# Nanobody design against an ASCH domain-containing protein

The target is an ASCH domain-containing protein.

Target sequence: MLTEKPIIEREKPPKRLRFADPLPELVLSGEKNATWRIDDDKNLQIGDILSLQRMDDTEFGRAEVTGIKDTKFGELTEEDKIGHEKFLSDDDMLRTYSDYYNRAVFLDTSLKIVRFELK

Starting nanobody, numbered sequentially like the target: QVQLQESGGGLVQPGGSLRLSCAASGSVSGKYYFGWYRQPPGKQREWVATISGTGITKYADSVKGRFAISRDNAKNTVYLQMNDLKPEDTAVYYCNAFHEDIESWGQGTQVTVSS

This is the structural model for those sequences.
Amino acid sequence: MLTEKPIIEREKPPKRLRFADPLPELVLSGEKNATWRIDDDKNLQIGDILSLQRMDDTEFGRAEVTGIKDTKFGELTEEDKIGHEKFLSDDDMLRTYSDYYNRAVFLDTSLKIVRFELK
Amino acid sequence: QVQLQESGGGLVQPGGSLRLSCAASGSVSGKYYFGWYRQPPGKQREWVATISGTGITKYADSVKGRFAISRDNAKNTVYLQMNDLKPEDTAVYYCNAFHEDIESWGQGTQVTVSS
Repeated sequence: MLTEKPIIEREKPPKRLRFADPLPELVLSGEKNATWRIDDDKNLQIGDILSLQRMDDTEFGRAEVTGIKDTKFGELTEEDKIGHEKFLSDDDMLRTYSDYYNRAVFLDTSLKIVRFELK
Repeated sequence: QVQLQESGGGLVQPGGSLRLSCAASGSVSGKYYFGWYRQPPGKQREWVATISGTGITKYADSVKGRFAISRDNAKNTVYLQMNDLKPEDTAVYYCNAFHEDIESWGQGTQVTVSS
């Protein structure tokens, strides 16, 4: 007796993650494999498939979320910083995220570290 | 997140001009990219133009030579000058602010080109 195994399509629609220059090249080279988000409006979770897009809406790659860590800016470890853009100082980092989110950001502000790997 | 407010849309005849404005709230560093995007009736949103923090501009082929993006950092405002407008330019135009992998969108302004 031959059994027929159904092909189950369980793939979620990809979540869009857009990058300004020069970040697409850093992602493609492997230098960038993390994004730090204060408010994760996309609810990124391990196993999510990402459509990686340029500012002109063209997709430059796909990735899978492989890691999630909740932390605070003042508790970031050196391991946490691997694969993310560097900052000149904590003050530079906090000012940058304050600009990103148009709000005050402090060392005790929570953030989510989202790691991803190119497929 | 940066809040964006578009203005300047409206009804215009073919061959006419409009200037869209996008005011950004808060302190917007010169590191921000700004972009204009449009959604024609019944179609997907498409890219129109971007401007970098240092003033480098890029345009979609369909608007090159007719549209010009500019920014006034002192006013935290981005403009889209649209000349020689055509019926196919009819769309809701959206402003976007982009800083690394974090972005904000405006709510859109309608541009209608009709004779």

All structures and outcomes here are computed rather than measured, so every statement about binding is a prediction.

## CDR1 and CDR3 at the target surface

The first design changes the binder's tyrosine 32 to tryptophan, histidine 99 to threonine and aspartate 101 to tyrosine. Tyr32 hydrogen-bonds to the backbone of target Asp99 and Tyr100, His99 rests on target Tyr100, and Asp101 meets target Phe19 and Thr35. The modelled interface is plausibly far more stable, and this becomes the baseline.

The nanobody shifts its pose. Its new Tyr101 lies against target Arg37, Tyr100 and Tyr101, Thr99 bonds to the target Tyr100 backbone, and Trp32 keeps the Asp99 bond while reaching Asn102. A ring probably suits those tyrosines and arginine's flat guanidinium group, though the credit cannot be divided among the changes.

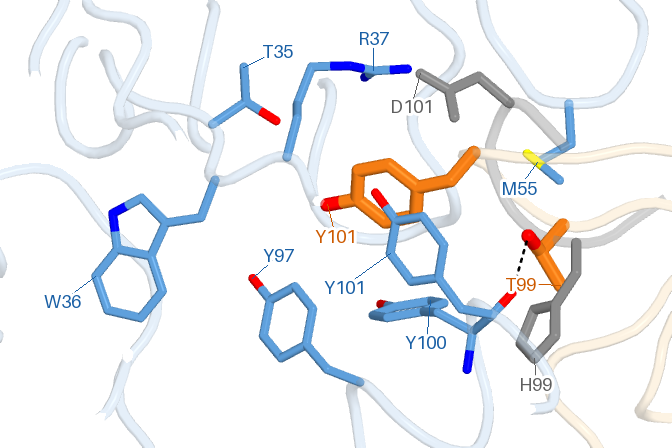
Aspartate 101 to tyrosine and histidine 99 to threonine, old binder overlaid on the new pose, with old side chains gray, new ones orange and target residues, including Arg37, Tyr100 and Tyr101, blue. Throughout, dashed lines are the polar contacts of just the one model drawn; a bond that most other predictions lack is treated as absent in the text.

Next, binder tyrosine 33 goes to leucine and phenylalanine 98 to asparagine. Both rings touch target Met55, and Phe98 also meets Arg18. Given these changes, the nanobody is expected to bind far worse. The model cannot place it reliably, so new contacts are unknown, but the methionine may need the aromatic cover.

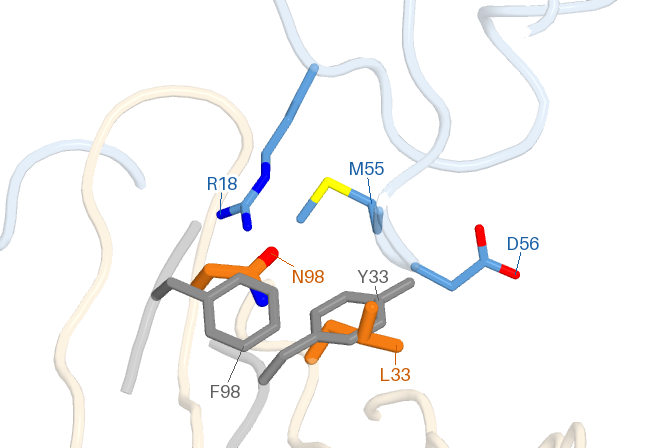
Phenylalanine 98 to asparagine and tyrosine 33 to leucine, near target Arg18 and Met55.

Binder valine 28, which has no lasting contact, becomes leucine, and isoleucine 102, against target Tyr101, becomes valine. The pair is predicted to boost affinity and is carried forward. Val102 keeps the same partner, while Leu28 reaches target Asn102. That extra reach is a plausible explanation, although it is not tested alone.

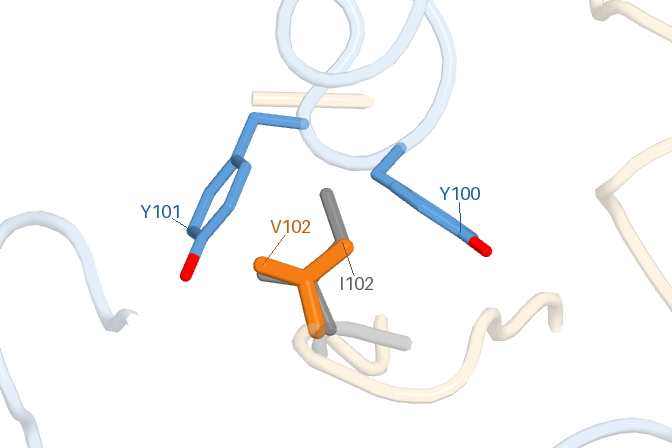
Isoleucine 102 to valine, beside target Tyr100 and Tyr101.

Now binder tryptophan 32 goes to leucine and tyrosine 101 to serine. Trp32 engages target Asp99 and Asn102, and Tyr101 meets target Arg37, Tyr100 and Tyr101. The predicted outcome is a large loss of affinity. No dependable pose emerges. Leucine cannot donate the indole's hydrogen bond and serine offers little surface, so either could be responsible.

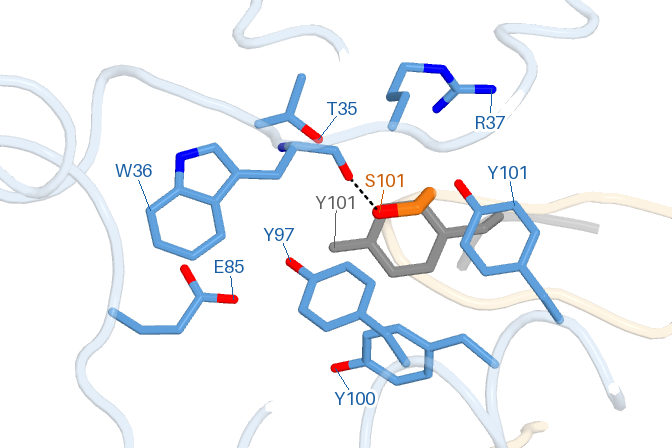
Tyrosine 101 to serine, with target Arg37, Tyr97, Tyr100 and Tyr101.

## The CDR3 tip and the contacts around it

Binder phenylalanine 34, without a steady target partner, changes to methionine, and glutamate 100 to proline. Glu100 lies along target Arg18, Phe19, Ala20 and Tyr100, bonding to the Ala20 backbone. Following these changes, the nanobody is expected to bind more strongly, and both enter the baseline.

Pro100 sits among target Arg18, Met55 and Tyr100, while Met34 stays out of the interface. Binder Ser29 gains a bond to the target Asp99 backbone, and Trp32 now touches target Tyr100. Proline may stiffen the loop and suit this partly nonpolar site better than a charge, but Met34 could contribute indirectly.

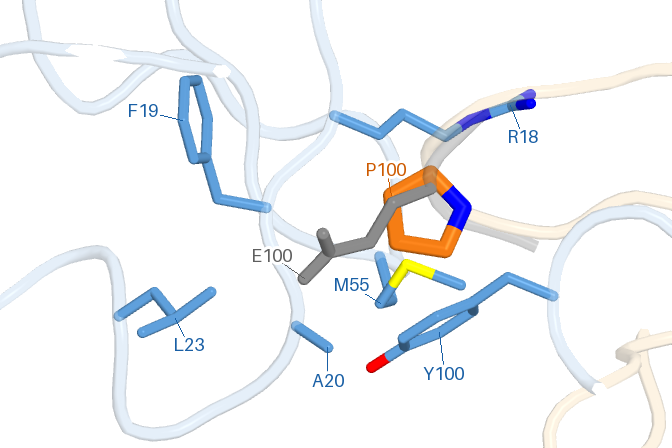
Glutamate 100 to proline, among target Arg18, Ala20, Met55 and Tyr100.

The next design takes binder phenylalanine 98 to tryptophan and tyrosine 101 to leucine. Phe98 covers target Arg18 and Met55, and Tyr101 now touches target Tyr97 as well as its earlier partners. This interface is computed to be far less stable. Leu101 keeps the tyrosines but loses Arg37, Trp98 trades packing against Met55 for a bond to its backbone, and Ser29's bond disappears. Hydrophobic bulk alone seems insufficient.

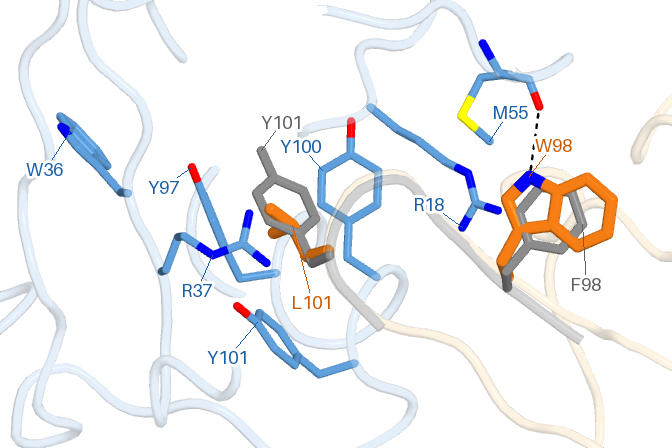
Tyrosine 101 to leucine and phenylalanine 98 to tryptophan, near target Arg18, Arg37, Met55 and Tyr100.

In CDR1, leucine 28 returns to valine and serine 29 becomes glycine. Leu28 touches target Asn102, and Ser29 both rests on Asp99 and bonds to its backbone. With these changes the nanobody is predicted to bind worse. Val28 loses its contact, Gly29 only grazes Asp99, and Trp32 leaves target Tyr100. The smaller residues probably loosen this edge of the interface.

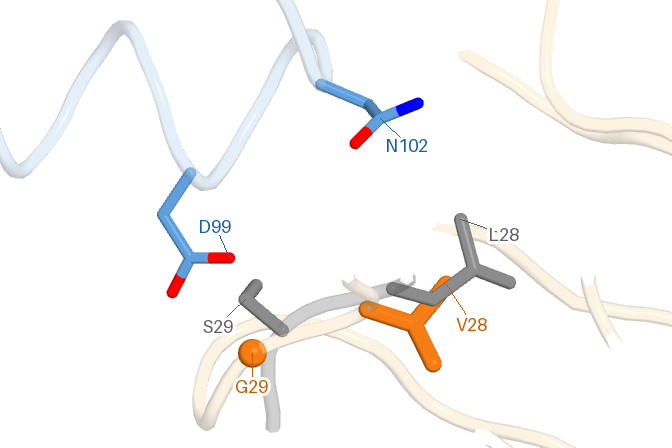
Serine 29 to glycine and leucine 28 to valine, facing target Asp99 and Asn102.

Binder serine 29 and lysine 31 each go to tyrosine, and tyrosine 101 to arginine. Ser29 holds target Asp99, Lys31 lies over target Asp99 and Tyr100, and Tyr101 sits between Arg37 and the target's tyrosines. The changes are predicted to compromise affinity severely. Arg101 bonds to target Thr35, Trp36 and Tyr101, but brings positive charge close to Arg37. Neither new tyrosine makes firm contact, and Trp32 loses its Asp99 bond. Repulsion and a disturbed CDR1 may both matter.

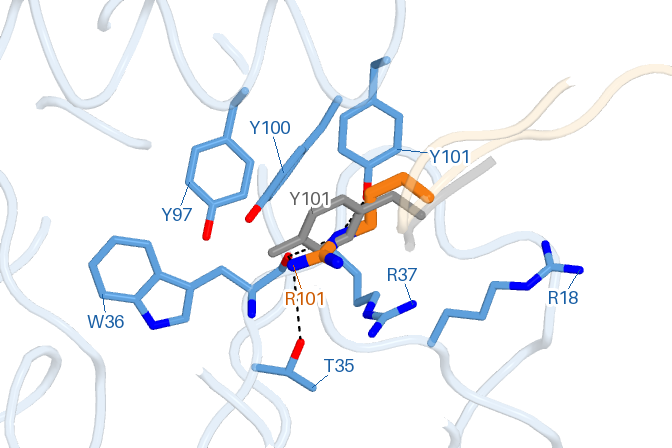
Tyrosine 101 to arginine, beside target Thr35, Trp36, Arg37 and Tyr101.

## Around target Met55 and Arg37

Binder tyrosine 33, against target Met55, and proline 100, against target Arg18, Met55 and Tyr100, both become valine. The prediction is a loss of affinity. Val100 keeps proline's partners and adds Phe19 and Ala20, but Val33 scarcely reaches Met55, and binder Lys58 loses its salt bridge to target Asp56. The added contacts may not repay the lost ring or proline's rigidity.

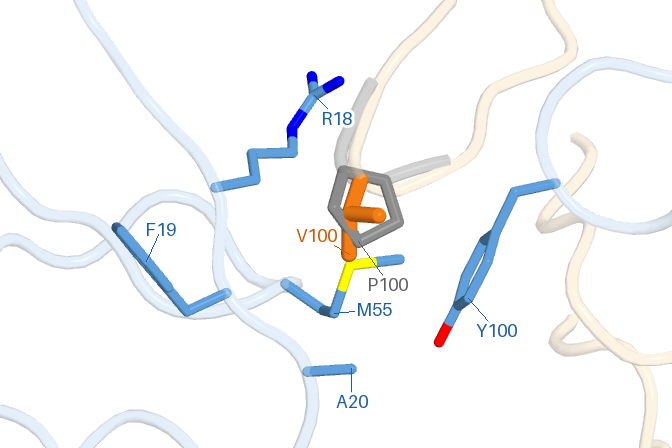
Proline 100 to valine, with target Arg18, Phe19, Ala20, Met55 and Tyr100.

Next come binder isoleucine 56 to aspartate, phenylalanine 98 to valine and tyrosine 101 to aspartate. Ile56 has no stable contact, Phe98 spans target Arg18 and Met55, and Tyr101 meets Arg37 and the tyrosine cluster. Afterwards, modelled binding is much weaker. Binder Asp56 stays clear of the target, and Val98 loses Met55. Asp101 forms a salt bridge with Arg37 and bonds to target Tyr101, but leaves target Tyr97 and Tyr100. The charge pair apparently cannot offset the lost packing.

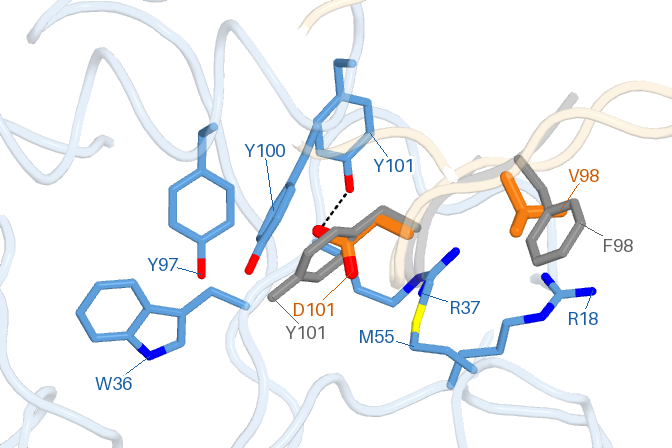
Tyrosine 101 to aspartate and phenylalanine 98 to valine, near target Arg18, Arg37, Met55 and Tyr101.

Binder leucine 28, on target Asn102, changes to serine, and tyrosine 101, by Arg37 and the tyrosines, to tryptophan. The modelled interface is plausibly much less stable. Trp101 retains most of the old partners, though not Tyr97. Ser28 just brushes Asn102, while binder Val2 loses that residue and Ser29 loses target Asp99. The damage may lie as much in CDR1 as in the larger ring.

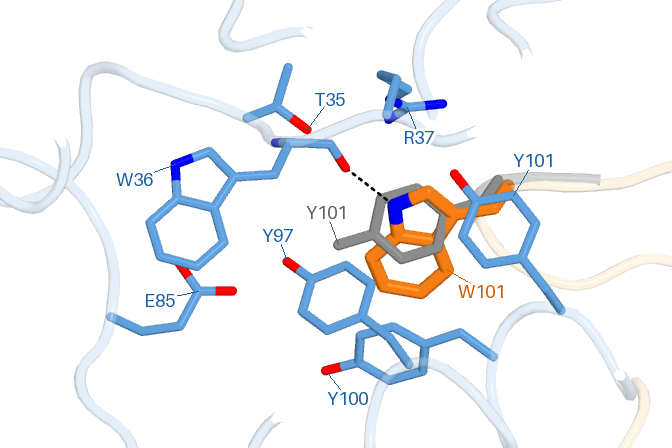
Tyrosine 101 to tryptophan, with target Arg37, Tyr97, Tyr100 and Tyr101.

Binder tyrosine 33 goes to alanine and tyrosine 101 to asparagine, replacing the rings against target Met55 and the Arg37 site, respectively. This nanobody is expected to bind far worse. Ala33 hardly meets Met55. Asn101 bonds to target Tyr101 and the Trp36 backbone but gives up Arg37 and Tyr97, and Pro100 slips off Arg18. Again, new polar bonds seem poor compensation for aromatic surface.

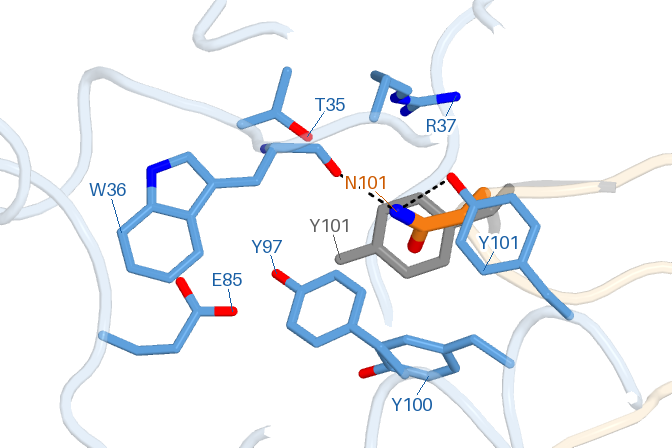
Tyrosine 101 to asparagine, near target Trp36, Arg37, Tyr100 and Tyr101.

Binder tryptophan 32 becomes phenylalanine and tyrosine 101 becomes glycine. Trp32 bonds to the target Asp99 backbone and touches target Tyr100 and Asn102, while Tyr101 fills the site by Arg37. The pair is predicted to reduce affinity. Phe32 keeps only Asn102, and Gly101 makes little contact. The pose shifts, letting binder Ser27 and Ser29 form backbone bonds to Asn102. That may explain why this loss is milder than in the other designs replacing Tyr101.

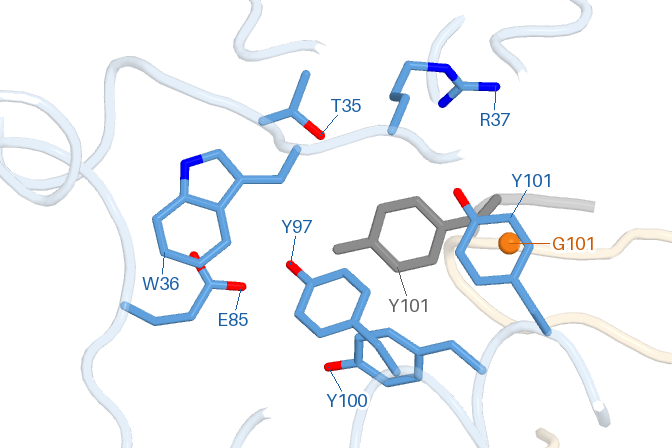
Tyrosine 101 to glycine, with target Arg37, Tyr97, Tyr100 and Tyr101.

## Target Asp99, Arg18 and their neighbours

Binder serine 27, which grazes target Asn102, changes to leucine, and lysine 31, over target Asp99 and Tyr100, to aspartate. The predicted result is a large drop in affinity. Leu27 makes a backbone bond to Asn102, but Asp31 puts negative charge beside target Asp99. Ser29's bond goes, as does Trp32's contact with target Tyr100. Repulsion is a reasonable suspect.

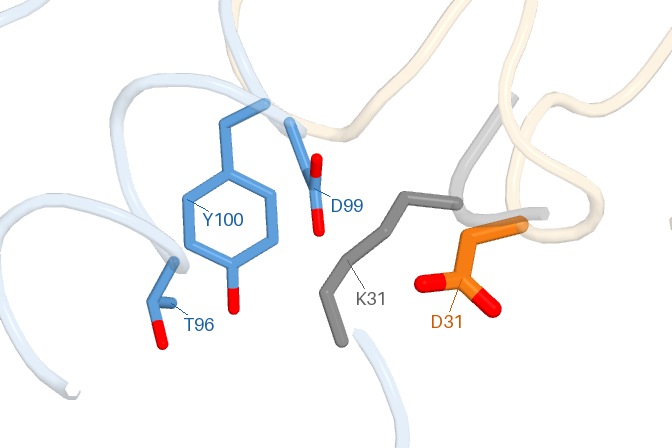
Lysine 31 to aspartate, facing target Asp99 and Tyr100.

Binder leucine 28, against target Asn102, becomes glutamine, and phenylalanine 98, against Arg18 and Met55, becomes isoleucine. Following this, expected binding is far weaker. Ile98 keeps both partners, but Gln28 finds none, and the same Ser29 and Trp32 contacts are lost. A branched chain may fit less well than a flat ring, though the contacts do not fully explain so large a loss.

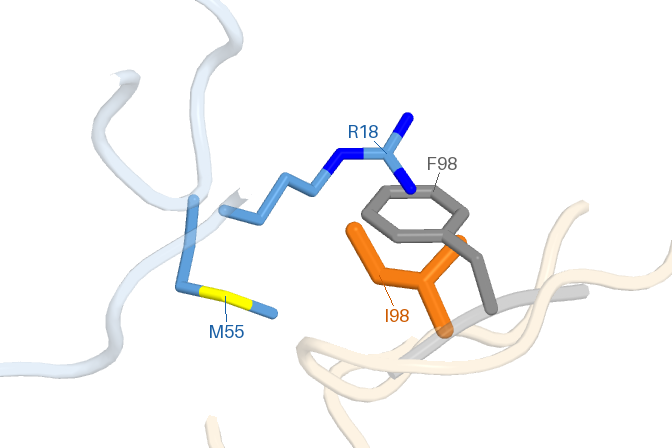
Phenylalanine 98 to isoleucine, beside target Arg18 and Met55.

Binder lysine 58 goes to arginine, phenylalanine 98 to histidine and glutamate 103 to arginine. Lys58 pairs with target Asp56, Phe98 covers Arg18 and Met55, and Glu103 forms salt bridges with Arg16 and Arg18. The interface is predicted to be far less stable. Arg58 keeps Asp56 but nears target Arg54, and His98 keeps its partners. Arg103 finds target Asp57 yet sits close to Arg18, and Ser29 loses target Asp99. Reversing a complementary charge probably contributes, although nothing isolates it.

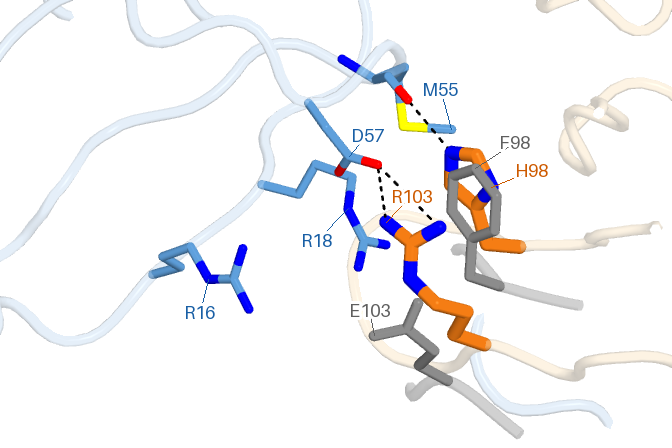
Phenylalanine 98 to histidine and glutamate 103 to arginine, with target Arg16, Arg18, Met55 and Asp57.

## The interface as a whole

The best design is the baseline established when Met34 and Pro100 come in, which also carries Leu28, Trp32, Thr99, Tyr101 and Val102. Its interface is modelled with confidence, and it is predicted to bind far better than the starting nanobody.

Final sequence: QVQLQESGGGLVQPGGSLRLSCAASGSLSGKWYMGWYRQPPGKQREWVATISGTGITKYADSVKGRFAISRDNAKNTVYLQMNDLKPEDTAVYYCNAFTPYVESWGQGTQVTVSS

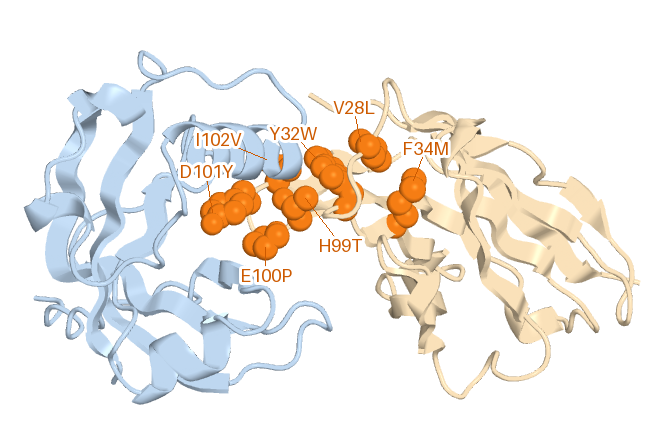
The final complex, target pale blue and binder pale orange, with side chains that differ from the start as orange spheres.

Since changes always come in groups, preferences at single positions are inferences. In CDR3, the predictions favor tyrosine at binder position 101, against target Arg37, Tyr97, Tyr100 and Tyr101. Beside it they favor Thr99 bonding to the target Tyr100 backbone, a rigid Pro100 and a compact, nonpolar Val102. Target Met55 appears to want aromatic cover from binder Tyr33 and Phe98, the latter also lying against Arg18.

Along target Asp99 to Asn102, the predictions favor Leu28 for reach, Ser29 and Trp32 for backbone hydrogen bonds, and Lys31 near the acidic Asp99. Binder Glu103 complements target Arg16 and Arg18, and Lys58 complements target Asp56. The predictions disfavor placing like charges near target Asp99, Arg37 or Arg18, shrinking the CDR1 contacts, and trading the interface rings for small or polar side chains, even when new hydrogen bonds appear.